The target is a SAM-dependent methyltransferase from Streptomycetaceae.

Target sequence: MSPATPPYPARGAASYWEPVWQRGRRFRAIDRTETEALGRHLGTGRGRPALDIGCGEGALTAHLAALGYRSVGVDCSPTAVALARTRHPAADIRVFDFDADDAAGLPHPAFAVITCRLVYRWAADKPGFLSRVRALLAPGGVFWVVTSVHDPARGAPRSWDCDAPDVELLTTGWSRVDVHELDPSFHCYGLRP

Starting minibinder: SMTTAEQLKVTQAKFKKLFIFVVNMLGGGNPGKVSKDDIDELEDLTDFILFLQQQVKEERARQ

Every structure and outcome here is computed rather than measured, with each effect judged by comparing predicted interfaces.

How does E43Y+F51Y change affinity for the target? It probably raises it. Binder Y43 gives up the glutamate's salt bridge to target R25 but still rests against that arginine. Binder Y51 stays against target S15 and Y16, trades P9 for P7, and hydrogen-bonds to the P7 backbone. The added hydroxyl may help, though neither change is tested alone. This mutant becomes the current lead.

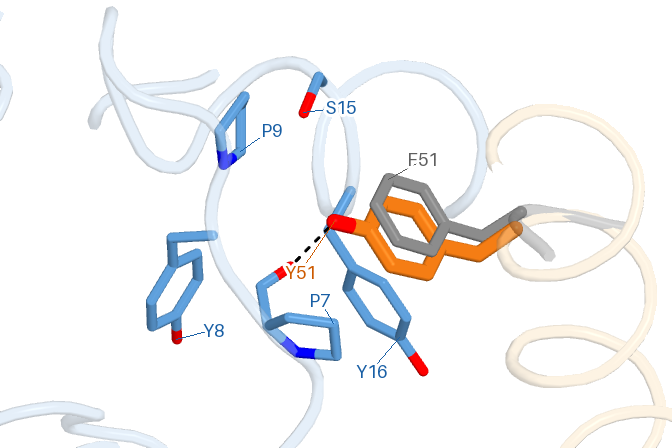
F51Y is shown with the old side chain in gray, the new one in orange, and target P7, Y8, P9, S15 and Y16 in blue. In every panel, a dashed line is a polar contact in that particular model; the text follows the consensus of the predictions, so the two can differ.

Does the binder bind the target better with D37S? No, predicted binding is about the same. Serine loses the salt bridges to target R154 and R158 and the contact with W160, but still touches both arginines. Other contacts rearrange, including a new hydrogen bond from binder K14 to target S159, which may offset the loss. The change is not kept.

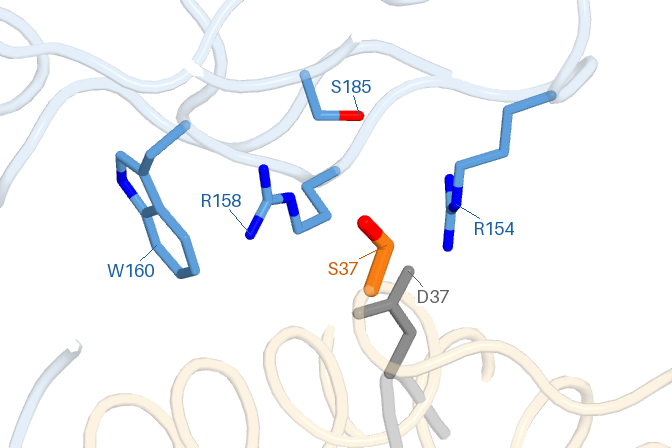
D37S is shown beside target R154, R158 and W160.

The L50A+Y51F mutant is a better binder than the current lead: agree or disagree? Disagree; it is predicted to bind far worse. Binder A50 hardly reaches target R23, which leucine lay against. Binder F51 touches target P9 and Y16 but loses S15 and P7, including the backbone hydrogen bond. Either loss could matter, and both changes are dropped.

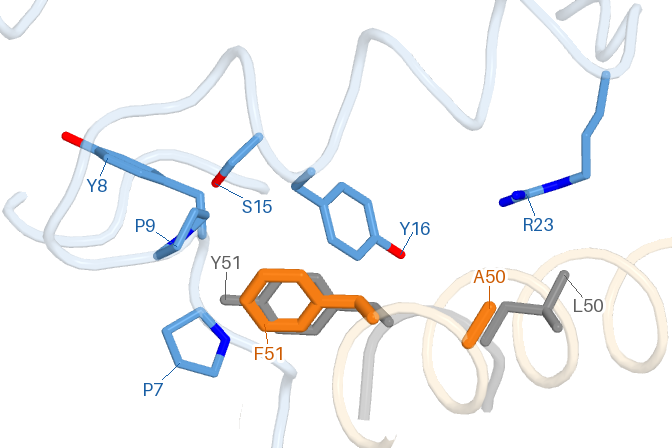
L50A+Y51F is shown with target P7, P9, S15, Y16 and R23.

What does E41D do to affinity? It probably lowers it sharply. Binder E41 hydrogen-bonds to both the backbone and the side chain of target S159 and lies against S159 and W160. Aspartate keeps only the side-chain bond and the W160 contact. Since the charge is unchanged, the likely problem is reach: aspartate is one methylene shorter. E41 stays.

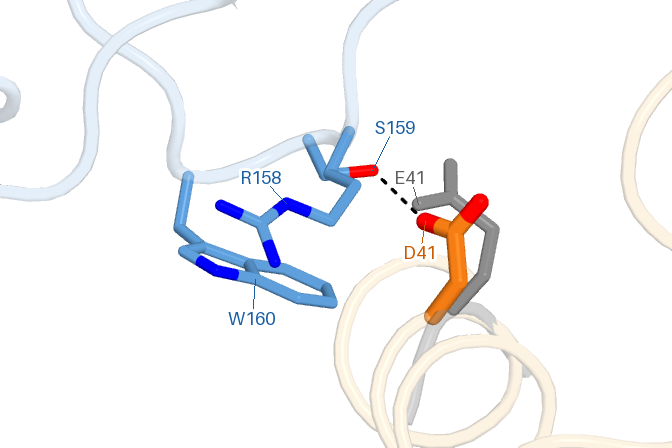
E41D is shown near target R158, S159 and W160.

Does D40E+D47L+L50A improve binding? No, it is modelled as about the same, in a shifted pose. Binder L47 gives up the salt bridges to target R23 and R25 and sits against P19, V20 and R23, while binder A50 has no lasting contact. Binder E40 leaves target W160 and pairs with those same arginines, possibly standing in for the lost charge. The current lead is unchanged.

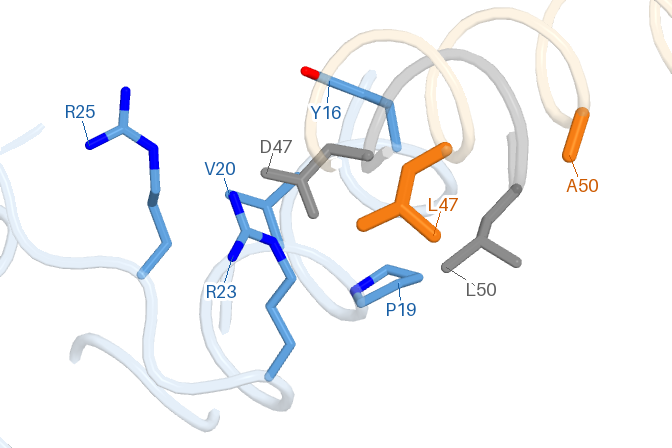
D47L and L50A are shown with target P19, V20, R23 and R25.

The D44T mutant binds better than the current lead: agree or disagree? Agree, it is predicted to bind better. Threonine replaces the salt bridge to target R25 with a hydrogen bond and keeps touching S159, though not W160. Binder F48 also gains contact with target Y16 and W122. A small neutral side chain may suit this partly aromatic setting better than a charge does. D44T joins the current lead.

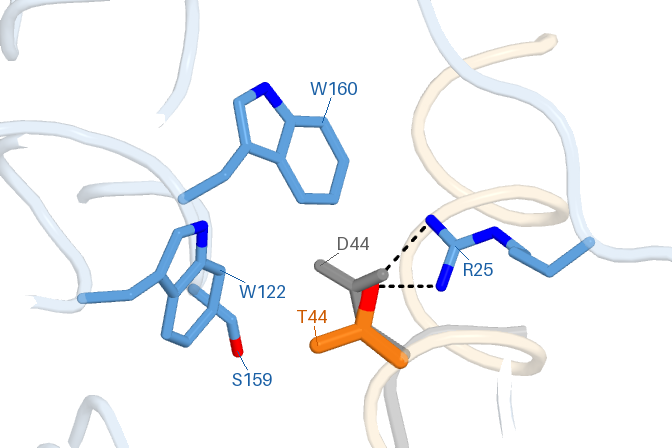
D44T is shown among target R25, W122, S159 and W160.

How does D47Y change affinity? It probably lowers it greatly. Tyrosine lies against target V20, R23 and R25 but cannot form the aspartate's salt bridges, and binder F48 loses target Y16 and W122. Binder D40 picks up a salt bridge to target R25, apparently too little to compensate. The change is discarded.

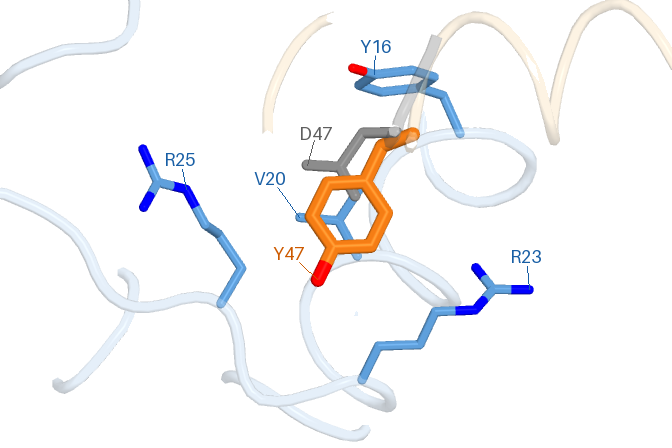
D47Y is shown with target Y16, V20, R23 and R25.

Is binding better with D47W? No, it is predicted to be far worse. Tryptophan touches target V20 and R23, but the salt bridges are gone. Binder T44 also loses its hydrogen bond to target R25, and binder L50 its contact with target R23. A bulky ring here seems both to remove charge pairing and to disturb its neighbours. D47 stays.

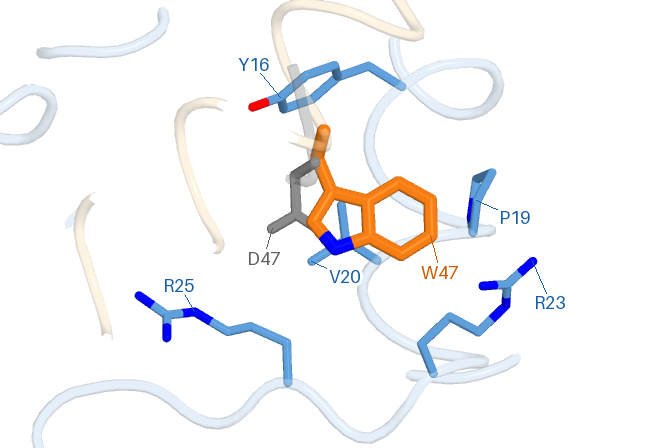
D47W is shown beside target P19, V20, R23 and R25.

The D40Y mutant outdoes the current lead: agree or disagree? Disagree; it is expected to bind worse. Aspartate and tyrosine both rest against target W160, so the contacts do not explain the decline. The current lead keeps D40.

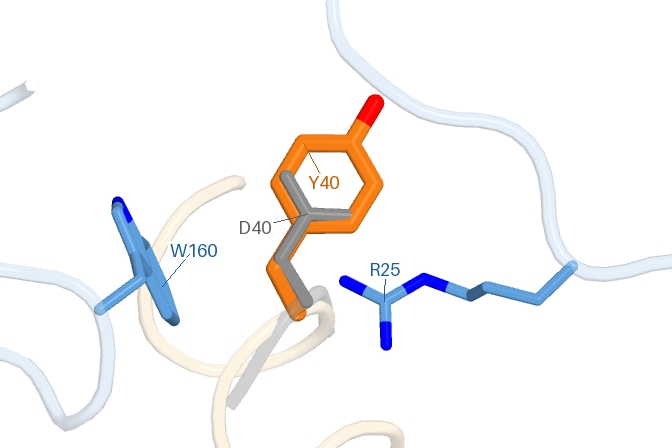
D40Y is shown with target R25 and W160.

What happens to affinity with D37P? It probably falls steeply. Binder D37 forms salt bridges with target R154 and R158 and touches W160, whereas the mutant cannot be placed reliably on the target. Serine is tolerated here without those bridges, so proline itself is the likelier cause: its rigid ring and missing backbone NH may distort the binder's second helix. The change is dropped.

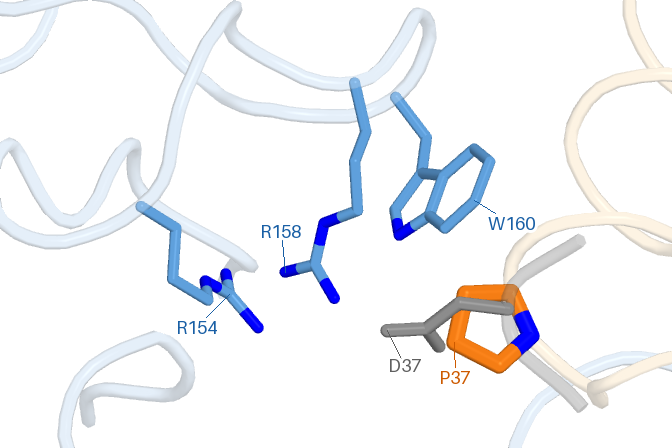
D37P is shown near target R154, R158 and W160.

Does the binder do better with F48Q? No, its computed binding is about the same. Binder F48 touches target P3, P6, Y16 and W122, and glutamine retains only Y16. This suggests that the ring's other contacts add little overall. The current lead stays as it is.

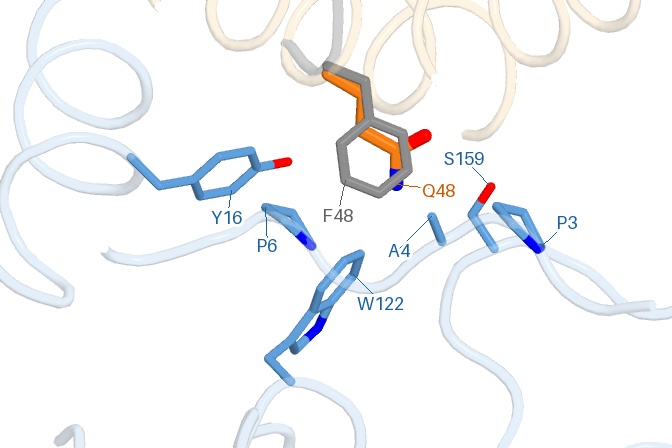
F48Q is shown with target P3, P6, Y16 and W122.

D40E+E41Y makes a better binder than the current lead: agree or disagree? Disagree; predicted binding is far worse. Binder E40 adds a salt bridge to target R25, but binder Y41 lies against target S159 and W160 without the glutamate's hydrogen bonds. Binder T44 and F48 lose packing too. Given E41D, position 41 is the likelier cause, though it is not isolated here. Neither change is kept.

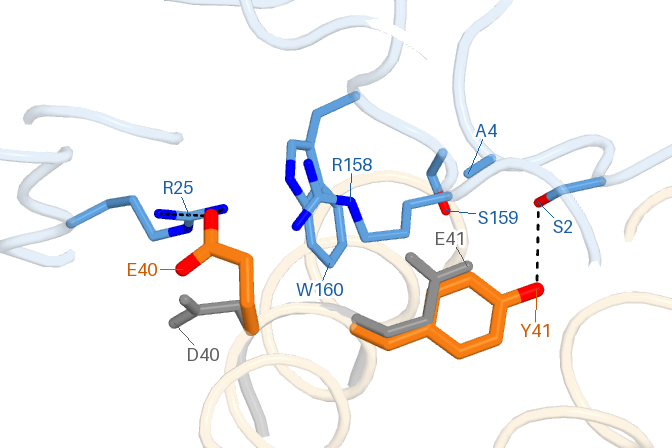
D40E+E41Y is shown among target R25, R158, S159 and W160.

How does K14H+E41I change affinity? It probably lowers it by a wide margin. Position 14, on the binder's first helix, only grazes the target with either side chain. Binder I41 keeps contact with target W160 but cannot hydrogen-bond to S159 as glutamate does, which plausibly accounts for most of the drop. The mutant is set aside.

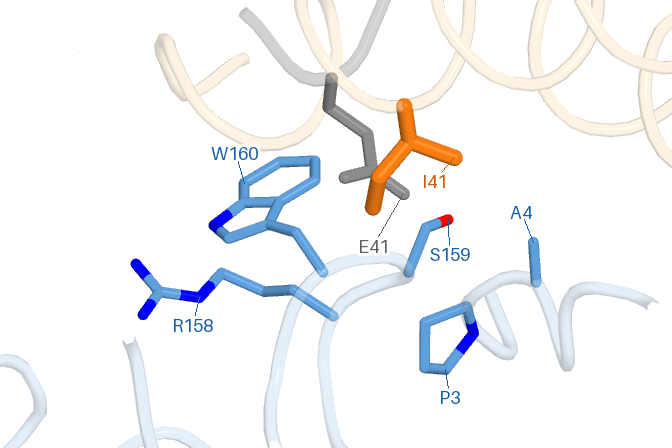
E41I is shown beside target R158, S159 and W160.

Does the binder bind better with Y43I+F48M+E58R? Yes, it is predicted to. Binder I43 still rests on target R25, binder M48 keeps target Y16 and W122 while losing P3 and P6, and binder T44 gains contact with target W122. Binder R58 forfeits the salt bridge to target R11 and finds no steady partner. Flexible methionine may let the helix settle better, but the credit cannot be divided. All three changes enter the current lead.

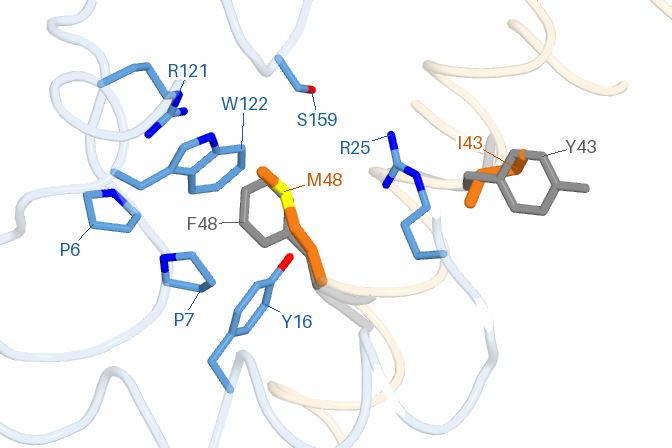
Y43I and F48M are shown with target P6, Y16, R25 and W122.

The E41Q+Y51Q mutant improves on the current lead: agree or disagree? Disagree; it is predicted to bind far worse. In the current lead, binder E41 hydrogen-bonds to target S159, and binder Y51 nestles against target P7, Y8, S15 and Y16. The mutant has no dependable pose, so its contacts cannot show whether the lost charge or the lost ring matters more. Both changes are dropped.

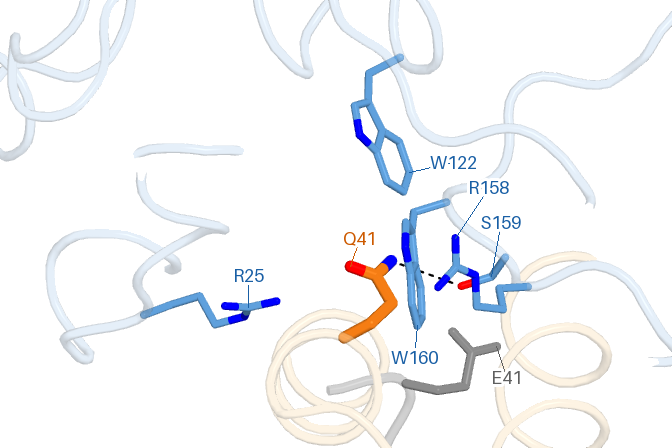
E41Q is shown near target R158, S159 and W160.

How does E41Y+T44F+D47Y affect affinity? It probably lowers it greatly. The binder moves to a different site, with its Y41 against target P49, R70 and H108, its F44 against target R48, P49 and A138, and its Y47 without a stable partner. Large rings replacing the polar links to target S159, R23 and R25 presumably no longer fit the original site. The current lead stands.

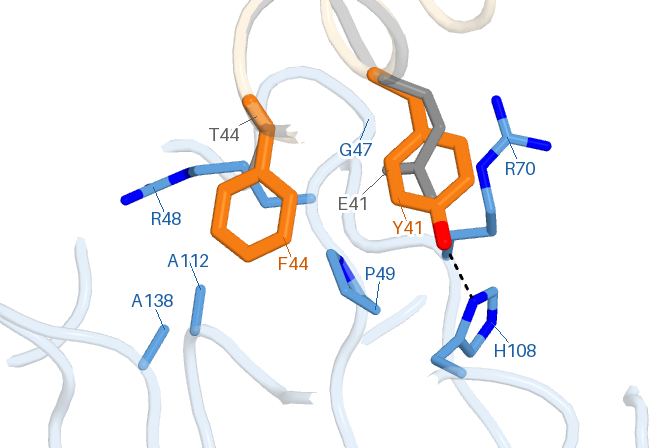
E41Y and T44F are shown near target R48, P49, R70, H108 and A138, with the old binder laid onto the new pose.

Does D47I give better binding? No, it is predicted to be far worse. Isoleucine cannot form the aspartate's salt bridges to target R23 and R25, and no trustworthy pose emerges. Leucine is tolerated here in an earlier mutant, but there binder E40 pairs with both arginines, so leaving their charge unanswered may be the problem. D47 is retained.

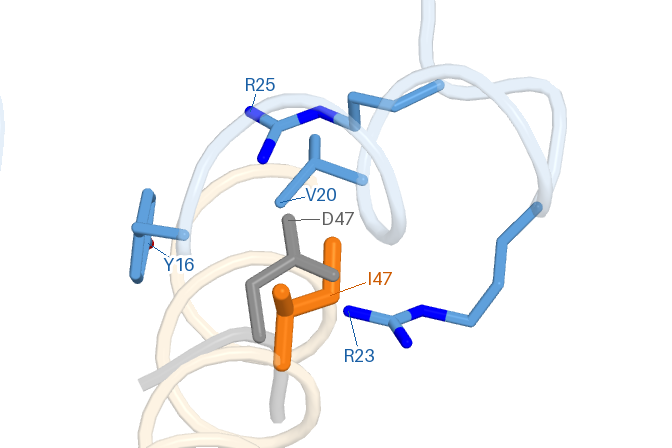
D47I is shown with target Y16, V20, R23 and R25, with the mutant laid onto the earlier design's pose.

The D40I+Y51V mutant is a better binder than the current lead: agree or disagree? Disagree; it is modelled as binding far worse. Binder I40 touches target W160 as aspartate does, but binder V51 reaches only target Y16, losing P7, Y8 and S15. Binder T44 also slips off target S159. The missing ring is a plausible cause, though D40Y shows that position 40 can matter without a visible change in contacts. Neither change is kept.

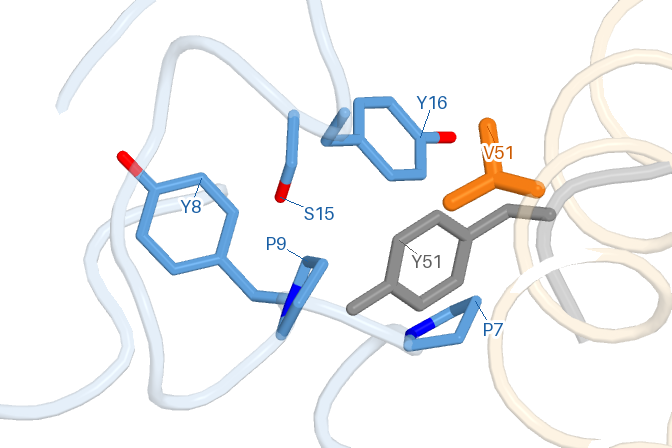
Y51V is shown among target P7, Y8, P9, S15 and Y16.

The best design overall carries E43I+D44T+F48M+F51Y+E58R relative to the start. It is predicted to bind far better than the starting minibinder, and its interface is modelled with confidence.

Final sequence: SMTTAEQLKVTQAKFKKLFIFVVNMLGGGNPGKVSKDDIDELITLTDMILYLQQQVKRERARQ

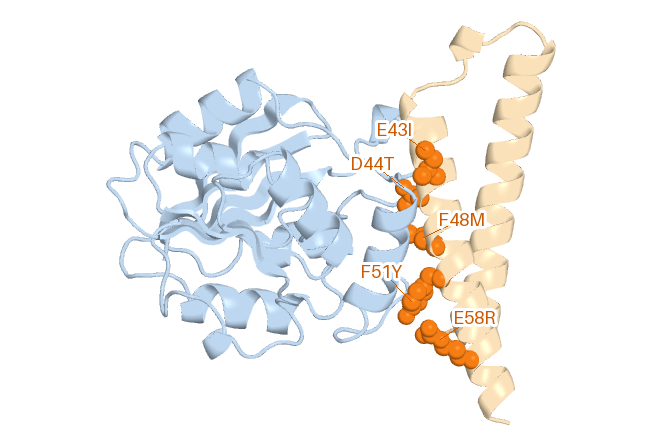
The whole final complex is shown with the target in pale blue, the binder in pale orange, and the side chains that differ from the start as orange spheres.

Against this target, the predictions favor an interface carried by the binder's second helix, especially positions 41, 47 and 51. Position 41 does best with glutamate, which reaches both the backbone and the side chain of target S159. Position 47 favors aspartate facing target R23 and R25; its loss is tolerated only in a mutant where another acid pairs with both. Position 51 favors tyrosine spread across target P7, Y8, S15 and Y16, although it is never changed alone.

Around these, the predictions prefer threonine to aspartate at binder position 44, and aspartate to tyrosine at 40. Nonpolar binder residues fit alongside, with I43 on target R25, M48 on target Y16 and W122, and L50 on target R23, though their separate contributions are unknown. Not every salt bridge needs saving: those from binder positions 37, 43, 44 and 58 appear dispensable. The changes to avoid are proline at 37, a shorter or uncharged side chain at 41, an aromatic or uncompensated hydrophobic residue at 47, and probably anything smaller than tyrosine at 51.